User: How does an antibody hold on to a largely helical surface where acidic and basic side chains are interspersed with leucines and alanines? The target is a TfoX/Sxy family protein from an Actinomycetes bacterium.

Target sequence: MTDEPEAYRRLVEALLASDPAVSEAQMMGMPSLKLGSKMFGGLTGGHLVLRIGRGRAGELIESGRAKPFDPSGRDRPMKDWAMFPEPDDDWLALAEEAKGQTL

Starting antibody Fv: VH: DVKLQESGGGLVQPGGSLKLSCAASGFTFSVDSMSWVRQTPEKRLEWVAYISGIGTVIYYPDTVKGRFTISRDNAKNTLYLQMNSLKEDTAMYYCARRVFSSGSSPGKEVWGAGTTVTVSS VL: DIQMTQSPSSLSASLGGKVTITCKASQDIYGYLAWYQHKPGKGPRLLIHYTSKLAPGIPSRFSGSGSGRDYSFSISNLEPEDIATYYCLQELPIRTFGGGTKLEIK

In silico complex, binder last:
Amino acid sequence: MTDEPEAYRRLVEALLASDPAVSEAQMMGMPSLKLGSKMFGGLTGGHLVLRIGRGRAGELIESGRAKPFDPSGRDRPMKDWAMFPEPDDDWLALAEEAKGQTL
Amino acid sequence: DVKLQESGGGLVQPGGSLKLSCAASGFTFSVDSMSWVRQTPEKRLEWVAYISGIGTVIYYPDTVKGRFTISRDNAKNTLYLQMNSLKEDTAMYYCARRVFSSGSSPGKEVWGAGTTVTVSS
Amino acid sequence: DIQMTQSPSSLSASLGGKVTITCKASQDIYGYLAWYQHKPGKGPRLLIHYTSKLAPGIPSRFSGSGSGRDYSFSISNLEPEDIATYYCLQELPIRTFGGGTKLEIK
């Protein structure tokens, strides 16, 4: 529940400092990130999830760089989202990409 | 097996233009972010351009913004740097790739050997 | 752009000793700080990212710490192969390097 990685906190602080349209929210107990009213990211099970677009998500998943995001657990992954289980200094660049696709 | 090879460096007059290329092999080019980094004659390192895998996120520092353009052709596995209005831009130019880590596969950073740009009056 | 002030610009130390290099950012960089080694004739080598995480294959005698604007990098048990120039890099968009620290071993 309060199992938030330091890398996620660092990411959120950087995004909030750089863009006043970005905000934090809680969606069904999941920490989330919004651009205006639209959700583009969040944290589930200690892993970053991003709405990064179907094509880009597919590429990242096929290459092994990300995993499918399946919040229901019923083998119904959200095709325009990807899950990033390991902290990486590229999380900021990936989140900016997801933010840009949300507009 | 991952390989980056820069080309296109040379001597150019102030105010001139030059286009650098970086040929990539041994990885899925379209997934990875790419960068251009230069080392000045004073041995300073400068990150001069960044582009995401599909090319939708691009960053430049103030020193080159408006003069340099990074681009990529994912069909040709090639990264480019168009440099215009050249001035204090003499340096060794490297292309670099940061591989995003996934699960138990830690990321690797790969650099080319560099190509030299000399701006001479 | 975020400016990085790296200190010292050069230093000299004995084999087996320990050195510490610092970088100060012009604003909070939220731990997005890497350390690089650069030797003549080679491309830069990533040592540490995310302030304190060793890159693959980097020995534990390299370490990093810090937060906010203030970051430190240390090498313990200095070896002859550690002769190089070291740079910090803040990794927020737009990325910027510190001015470098030339390490000599006497």

Model: It has to cover nonpolar patches while giving partners to the charged groups it shields from water. Every structure and binding outcome here comes from prediction, with nothing measured. H: and L: mark the heavy and light chains, each numbered sequentially, and unprefixed residues belong to the target.

User: What happens with L:Y30->N in CDR-L1 and L:Y50->R in CDR-L2?

Model: The mutant ranks lower than the start, which remains the working design. Originally, L:Y30 lies along R10, E13, A14 and A17, and L:Y50 rests against D89. The mutant cannot be placed reliably, so its contacts are unknown. Removing both rings may cost too much contact surface.

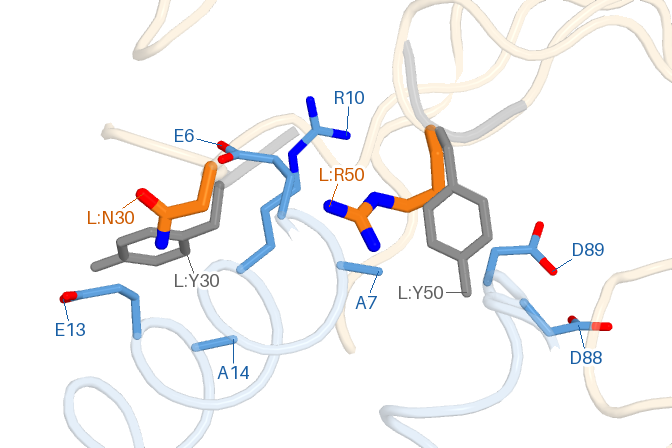
L:Y30->N and L:Y50->R laid onto the earlier pose near R10, E13, A14 and D89, with old side chains gray, new ones orange and target residues blue. Here and below, any dashes link polar atoms that lie close in one sampled model; the text goes by what most predictions agree on, which may be fewer bonds.

User: How about H:I54->S in CDR-H2 with L:Y30->F?

Model: Computed binding goes up sharply, and this becomes the working design. H:S54 trades the isoleucine's contact with R56 for a hydrogen bond to E97. L:F30 lets go of R10 but still covers E13, A14 and A17. A hydroxyl plausibly suits the glutamate, and a nonpolar ring the alanines, though the credit cannot be divided.

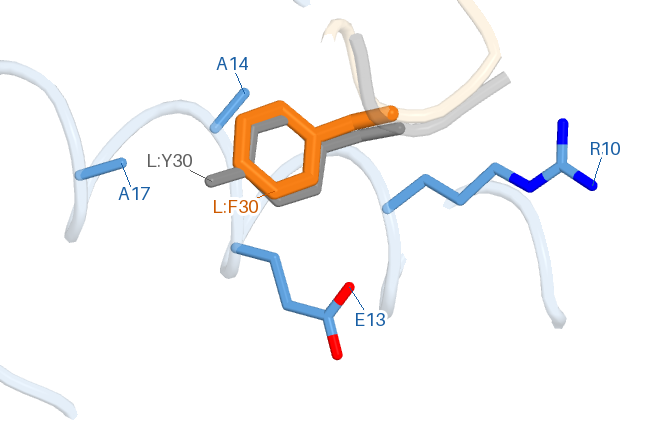
L:Y30->F beside R10, E13, A14 and A17.

User: What about H:V31->I in CDR-H1 and H:S105->N in CDR-H3?

Model: The mutant ranks about level, so neither swap is kept. Like valine, H:I31 hydrogen-bonds to R56 through its backbone and leans on E59 and R65. H:N105 loses the serine's backbone hydrogen bond to R65, while L:Y32 gains contact with D89. These changes may cancel, or each may matter little.

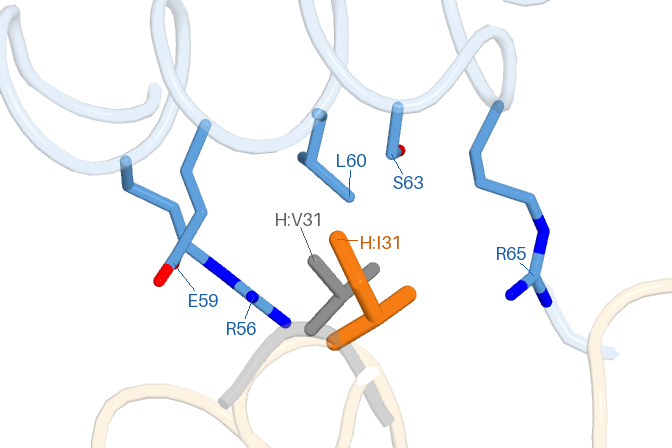
H:V31->I near R56, E59 and R65.

User: And H:D32->Q in CDR-H1 with H:G103->H in CDR-H3?

Model: The calculation disfavors this pair. Neutral glutamine cannot keep the salt bridge from H:D32 to R65, and the histidine only grazes E86. H:V31 gains a backbone hydrogen bond to R65, but H:S101 loses one to D88 and H:F100 leaves L94. Both the lost charge pair and a disturbed CDR-H3 could contribute.

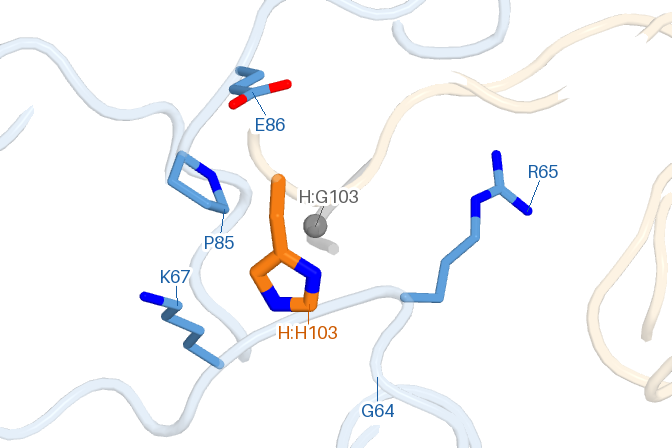
H:G103->H near G64, P85 and E86.

User: What does L:P93->N do on its own?

Model: It scores below the working design. This CDR-L3 proline sits against the target's L92, which asparagine hardly reaches. A polar amide is probably a poor neighbor for leucine, and proline may also help hold the loop's shape.

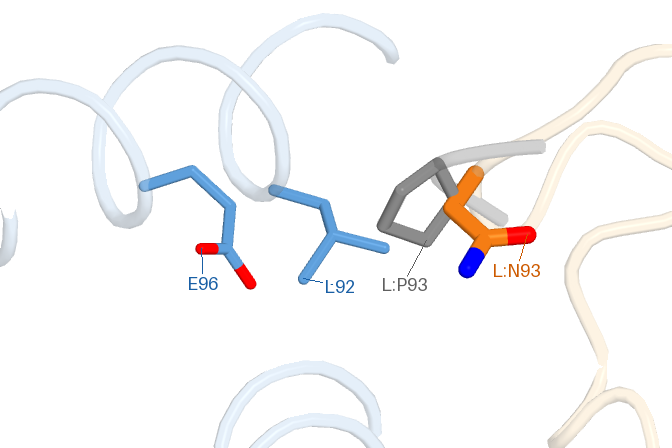
L:P93->N near the target's L92 and E96.

User: Suppose we take H:S54->T and L:F30->M.

Model: Computed binding goes down. H:T54 touches R56 and lacks the hydrogen bond to E97, despite retaining a hydroxyl. L:M30 reaches E13 and A14 but misses A17. Threonine's methyl may redirect the hydroxyl, and a flexible chain may cover the helix less well than a ring.

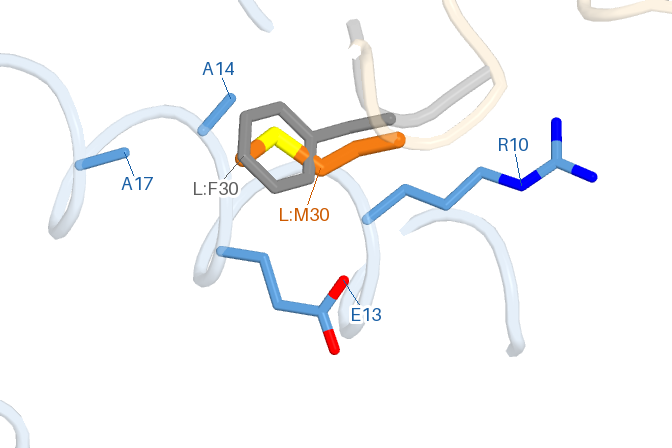
L:F30->M beside E13, A14 and A17.

User: What of H:V31->E with the framework swap L:H49->Y?

Model: The score is essentially unchanged, and the working design stays. H:E31 adds a salt bridge to R65 but sits near the like-charged E59. L:Y49 still touches D89, without the histidine's hydrogen bond. The new attraction may simply be offset by those costs.

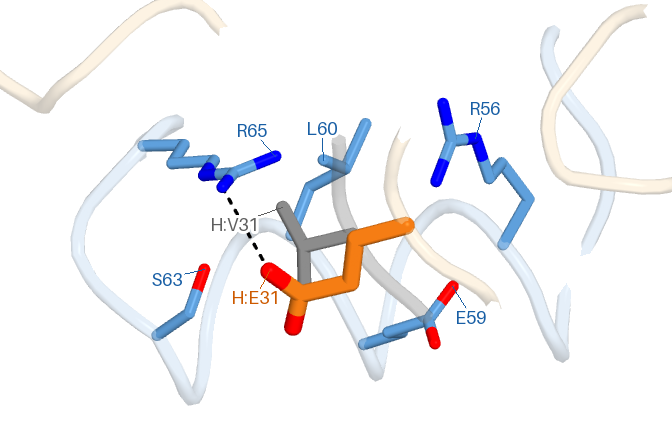
H:V31->E near R56, E59 and R65.

User: And H:S54->T paired with L:F30->H?

Model: This mutant ranks far lower. No dependable pose emerges to show what becomes of the E97 hydrogen bond or the cover over A14 and A17. The methionine mutant carries the same threonine and falls less, suggesting that polar histidine suits this alanine patch poorly.

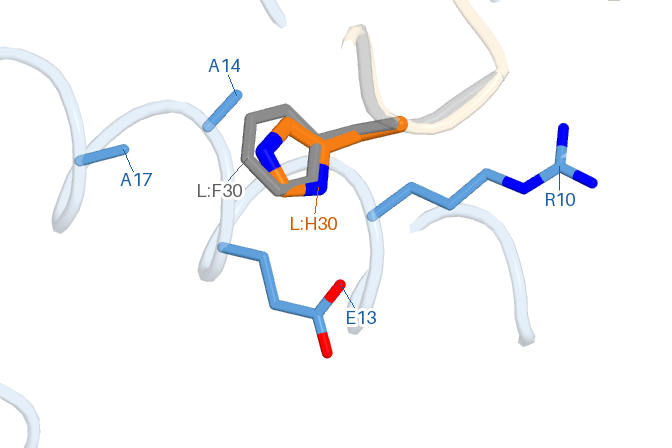
L:F30->H near E13, A14 and A17.

User: How does H:F100->L in CDR-H3 fare?

Model: It is favored by the calculation and joins the working design. The phenylalanine touches L60, R65, D90 and L94, with a backbone hydrogen bond to D90. Leucine keeps R65 and L94, exchanging the rest for F84 and D88, while L:R95 gains a salt bridge to D90. The smaller hydrophobe may fit better and let neighboring loops settle.

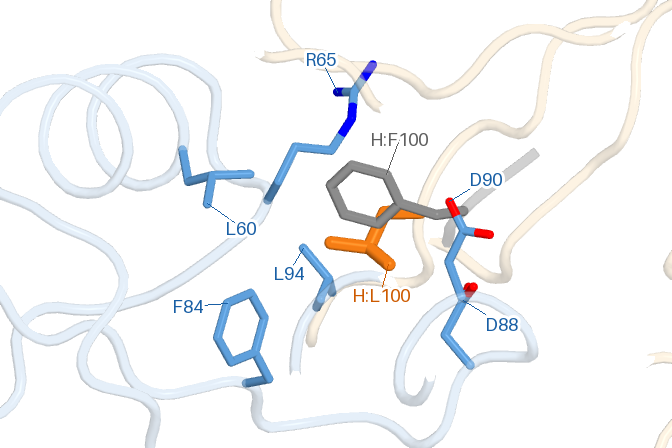
H:F100->L among L60, R65, F84, D88, D90 and L94.

User: What about H:S101->L in CDR-H3 and L:G31->R in CDR-L1?

Model: Computed binding goes down steeply. In the working design, H:S101 hydrogen-bonds to D88 and the backbone of P87, and the backbone of L:G31 bonds to R10. The mutant's placement is too uncertain to read. Leucine has no hydroxyl to offer, and arginine could repel R10, so either may be responsible.

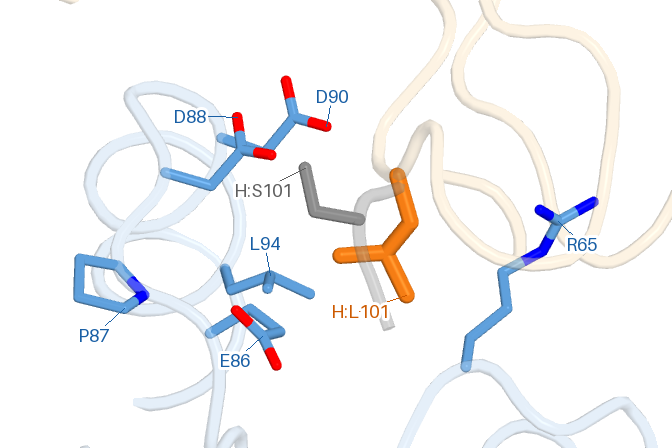
H:S101->L near E86, P87 and D88.

User: And H:S33->N in CDR-H1 with H:S52->V in CDR-H2?

Model: The two designs score about alike, so these swaps are left behind. Asparagine preserves the serine's hydrogen bond to D90, valine makes fuller contact with E97, and L:Y32 picks up L11. The extra contact brings no evident gain, perhaps because valine offers a carboxylate no polar partner.

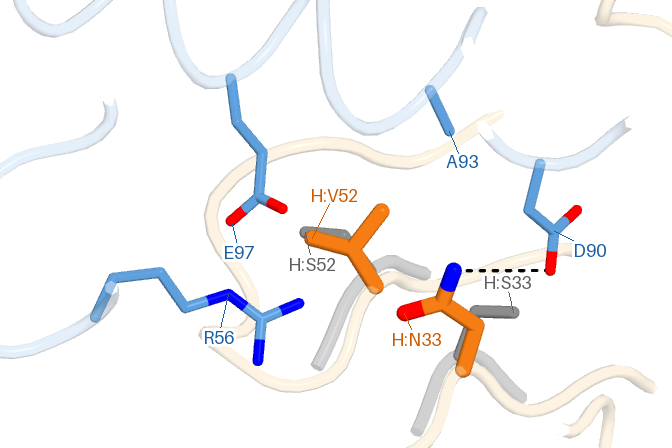
H:S33->N and H:S52->V near D90, A93 and E97.

User: What if H:V31->I comes with H:V99->S in CDR-H3?

Model: The mutant scores above the working design and replaces it. H:I31 keeps R56, S63 and R65 and extends to E59 and L60, while H:S99, like the valine, only skims the target. H:S30 gains a backbone hydrogen bond to R56, H:Y59 a hydrogen bond to E96, and H:K108 a salt bridge to D90, as H:S33 and H:Y50 release D90. The earlier H:I31 mutant ranks level, so the benefit may depend on its companion swap or the changed background.

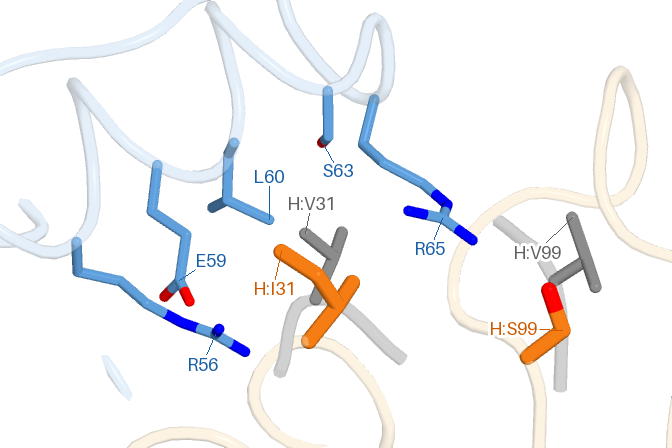
H:V31->I and H:V99->S with R56, E59, L60, S63 and R65.

User: What does L:Y32->G in CDR-L1 do?

Model: The calculation strongly disfavors it. The tyrosine spans R10, A14, D89 and L92 and hydrogen-bonds to the backbone of L11, whereas glycine scarcely meets R10. The antibody shifts, and H:S30 and H:I31 lose their bonds to R56. This ring appears to anchor the whole arrangement.

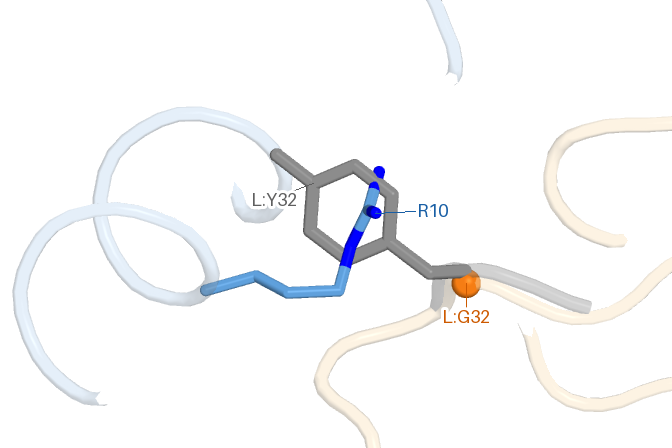
L:Y32->G near R10, with the old binder laid onto the new pose.

User: How about H:I31->V with H:S101->G?

Model: It ranks well below the working design. Valine retains the isoleucine's partners, but glycine gives up most of the serine's contact with R65. The links from H:S30 to R56, H:Y59 to E96 and H:K108 to D90 vanish, although H:R98 gains a salt bridge to D89. A looser CDR-H3 is a plausible cause, but neither swap is isolated.

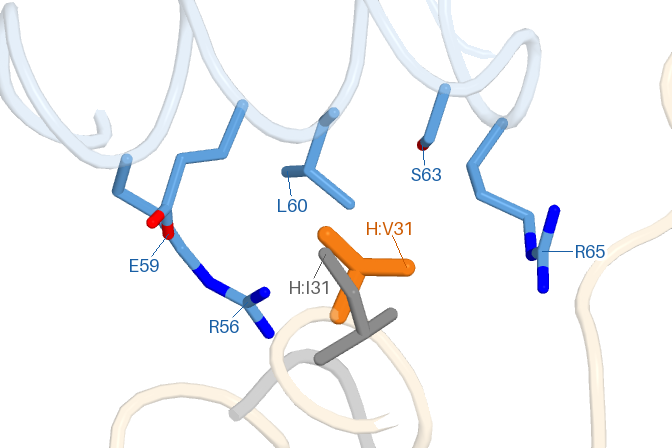
H:I31->V near E59, L60, S63 and R65.

User: And H:G53->S alone, in CDR-H2?

Model: Computed binding goes down. The glycine lies just within reach of R56 and E97. Serine adds a hydrogen bond to R56, but H:S30 loses its bonds to R56 and E59. A side chain here seems to displace a useful neighbor.

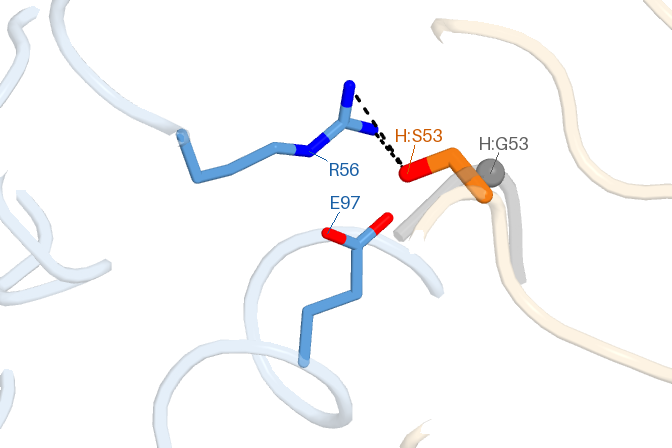
H:G53->S near R56 and E97.

User: What comes of H:I31->W with H:Y59->K in CDR-H2?

Model: The pair is disfavored by the calculation. Tryptophan keeps the backbone bond to R56 but loses L60, and H:S30 no longer bonds to E59. Lysine, despite its complementary charge, makes only a glancing contact with E96, where tyrosine forms a hydrogen bond. Both replacements may have the wrong shape.

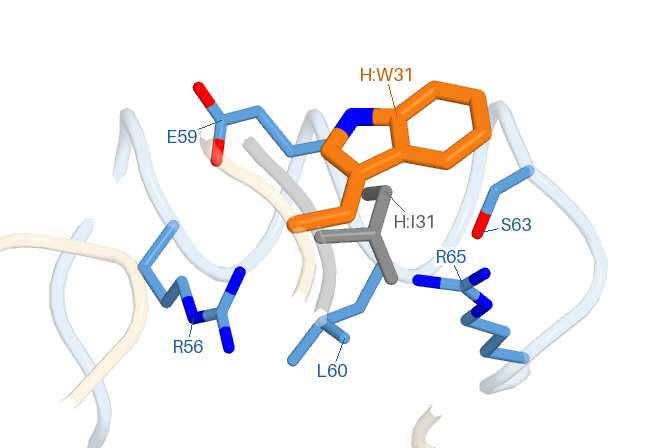
H:I31->W near R56, E59, L60 and R65.

User: And H:G53->D with L:Y50->D?

Model: This mutant scores far below the working design. H:D53 forms salt bridges with R56 and R65 but approaches the acidic E97. L:Y50 covers A7, R10, D88 and D89, with a backbone hydrogen bond to D89, whereas L:D50 manages only a backbone bond to R10. The pose moves, and H:S30 and H:I31 release R56. The new bridges apparently cannot repay these losses.

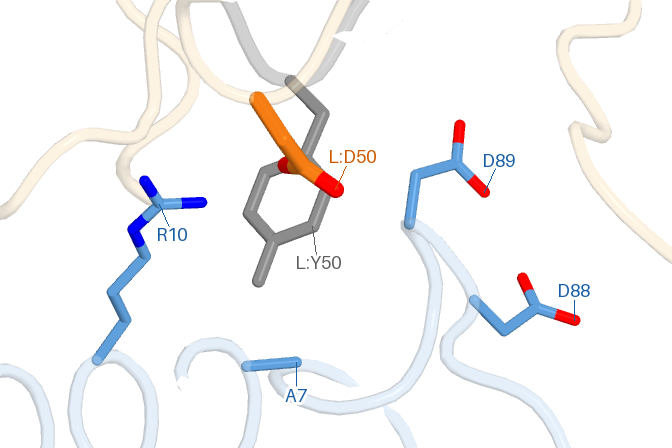
L:Y50->D near A7, R10, D88 and D89.

User: Which design comes out best overall?

Model: The one carrying H:V31->I, H:I54->S, H:V99->S, H:F100->L and L:Y30->F. It ranks far above the start, and its interface is predicted with confidence.

Final Fv: VH: DVKLQESGGGLVQPGGSLKLSCAASGFTFSIDSMSWVRQTPEKRLEWVAYISGSGTVIYYPDTVKGRFTISRDNAKNTLYLQMNSLKEDTAMYYCARRSLSSGSSPGKEVWGAGTTVTVSS VL: DIQMTQSPSSLSASLGGKVTITCKASQDIFGYLAWYQHKPGKGPRLLIHYTSKLAPGIPSRFSGSGSGRDYSFSISNLEPEDIATYYCLQELPIRTFGGGTKLEIK

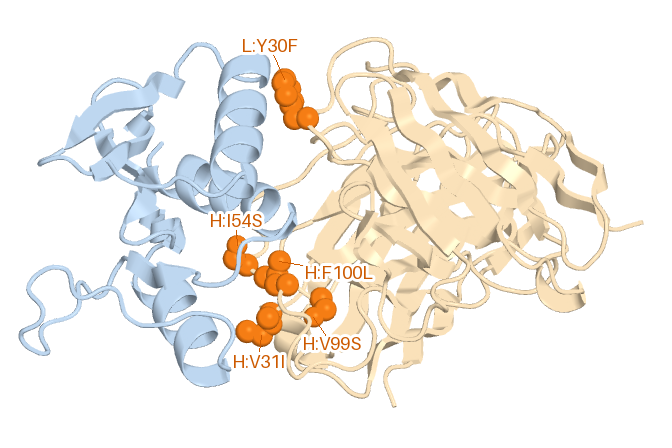
The final complex, with the target pale blue, the binder pale orange and side chains that differ from the start as orange spheres.

User: So what does this target want from a binder?

Model: On the light chain, the predictions favor aromatic cover: L:F30 over A14 and A17, L:Y32 between R10 and L92, and L:Y50 across A7, R10, D88 and D89. The clearest case is L:Y32, whose removal is examined alone. Proline is also preferred to asparagine at L:93.

On the heavy chain, they favor medium-sized hydrophobes, with H:I31 near L60 and H:L100 against L94, and glycine at H:53, apparently leaving H:S30 free to bond with R56 and E59. The acidic residues take well-placed polar partners: H:S54 for E97, H:Y59 for E96, L:H49 for D89, L:K53 for D88, and H:K108 for D88 and D90, though none is tested alone.

The predictions argue against stripping the light-chain rings or putting a polar residue at L:30, and, less directly, against replacing H:D32 or H:S101 or putting a bulky ring at H:31. They also discourage adding a charge merely because an opposite one is near, since like charges lie close by and a new bond can cost existing ones.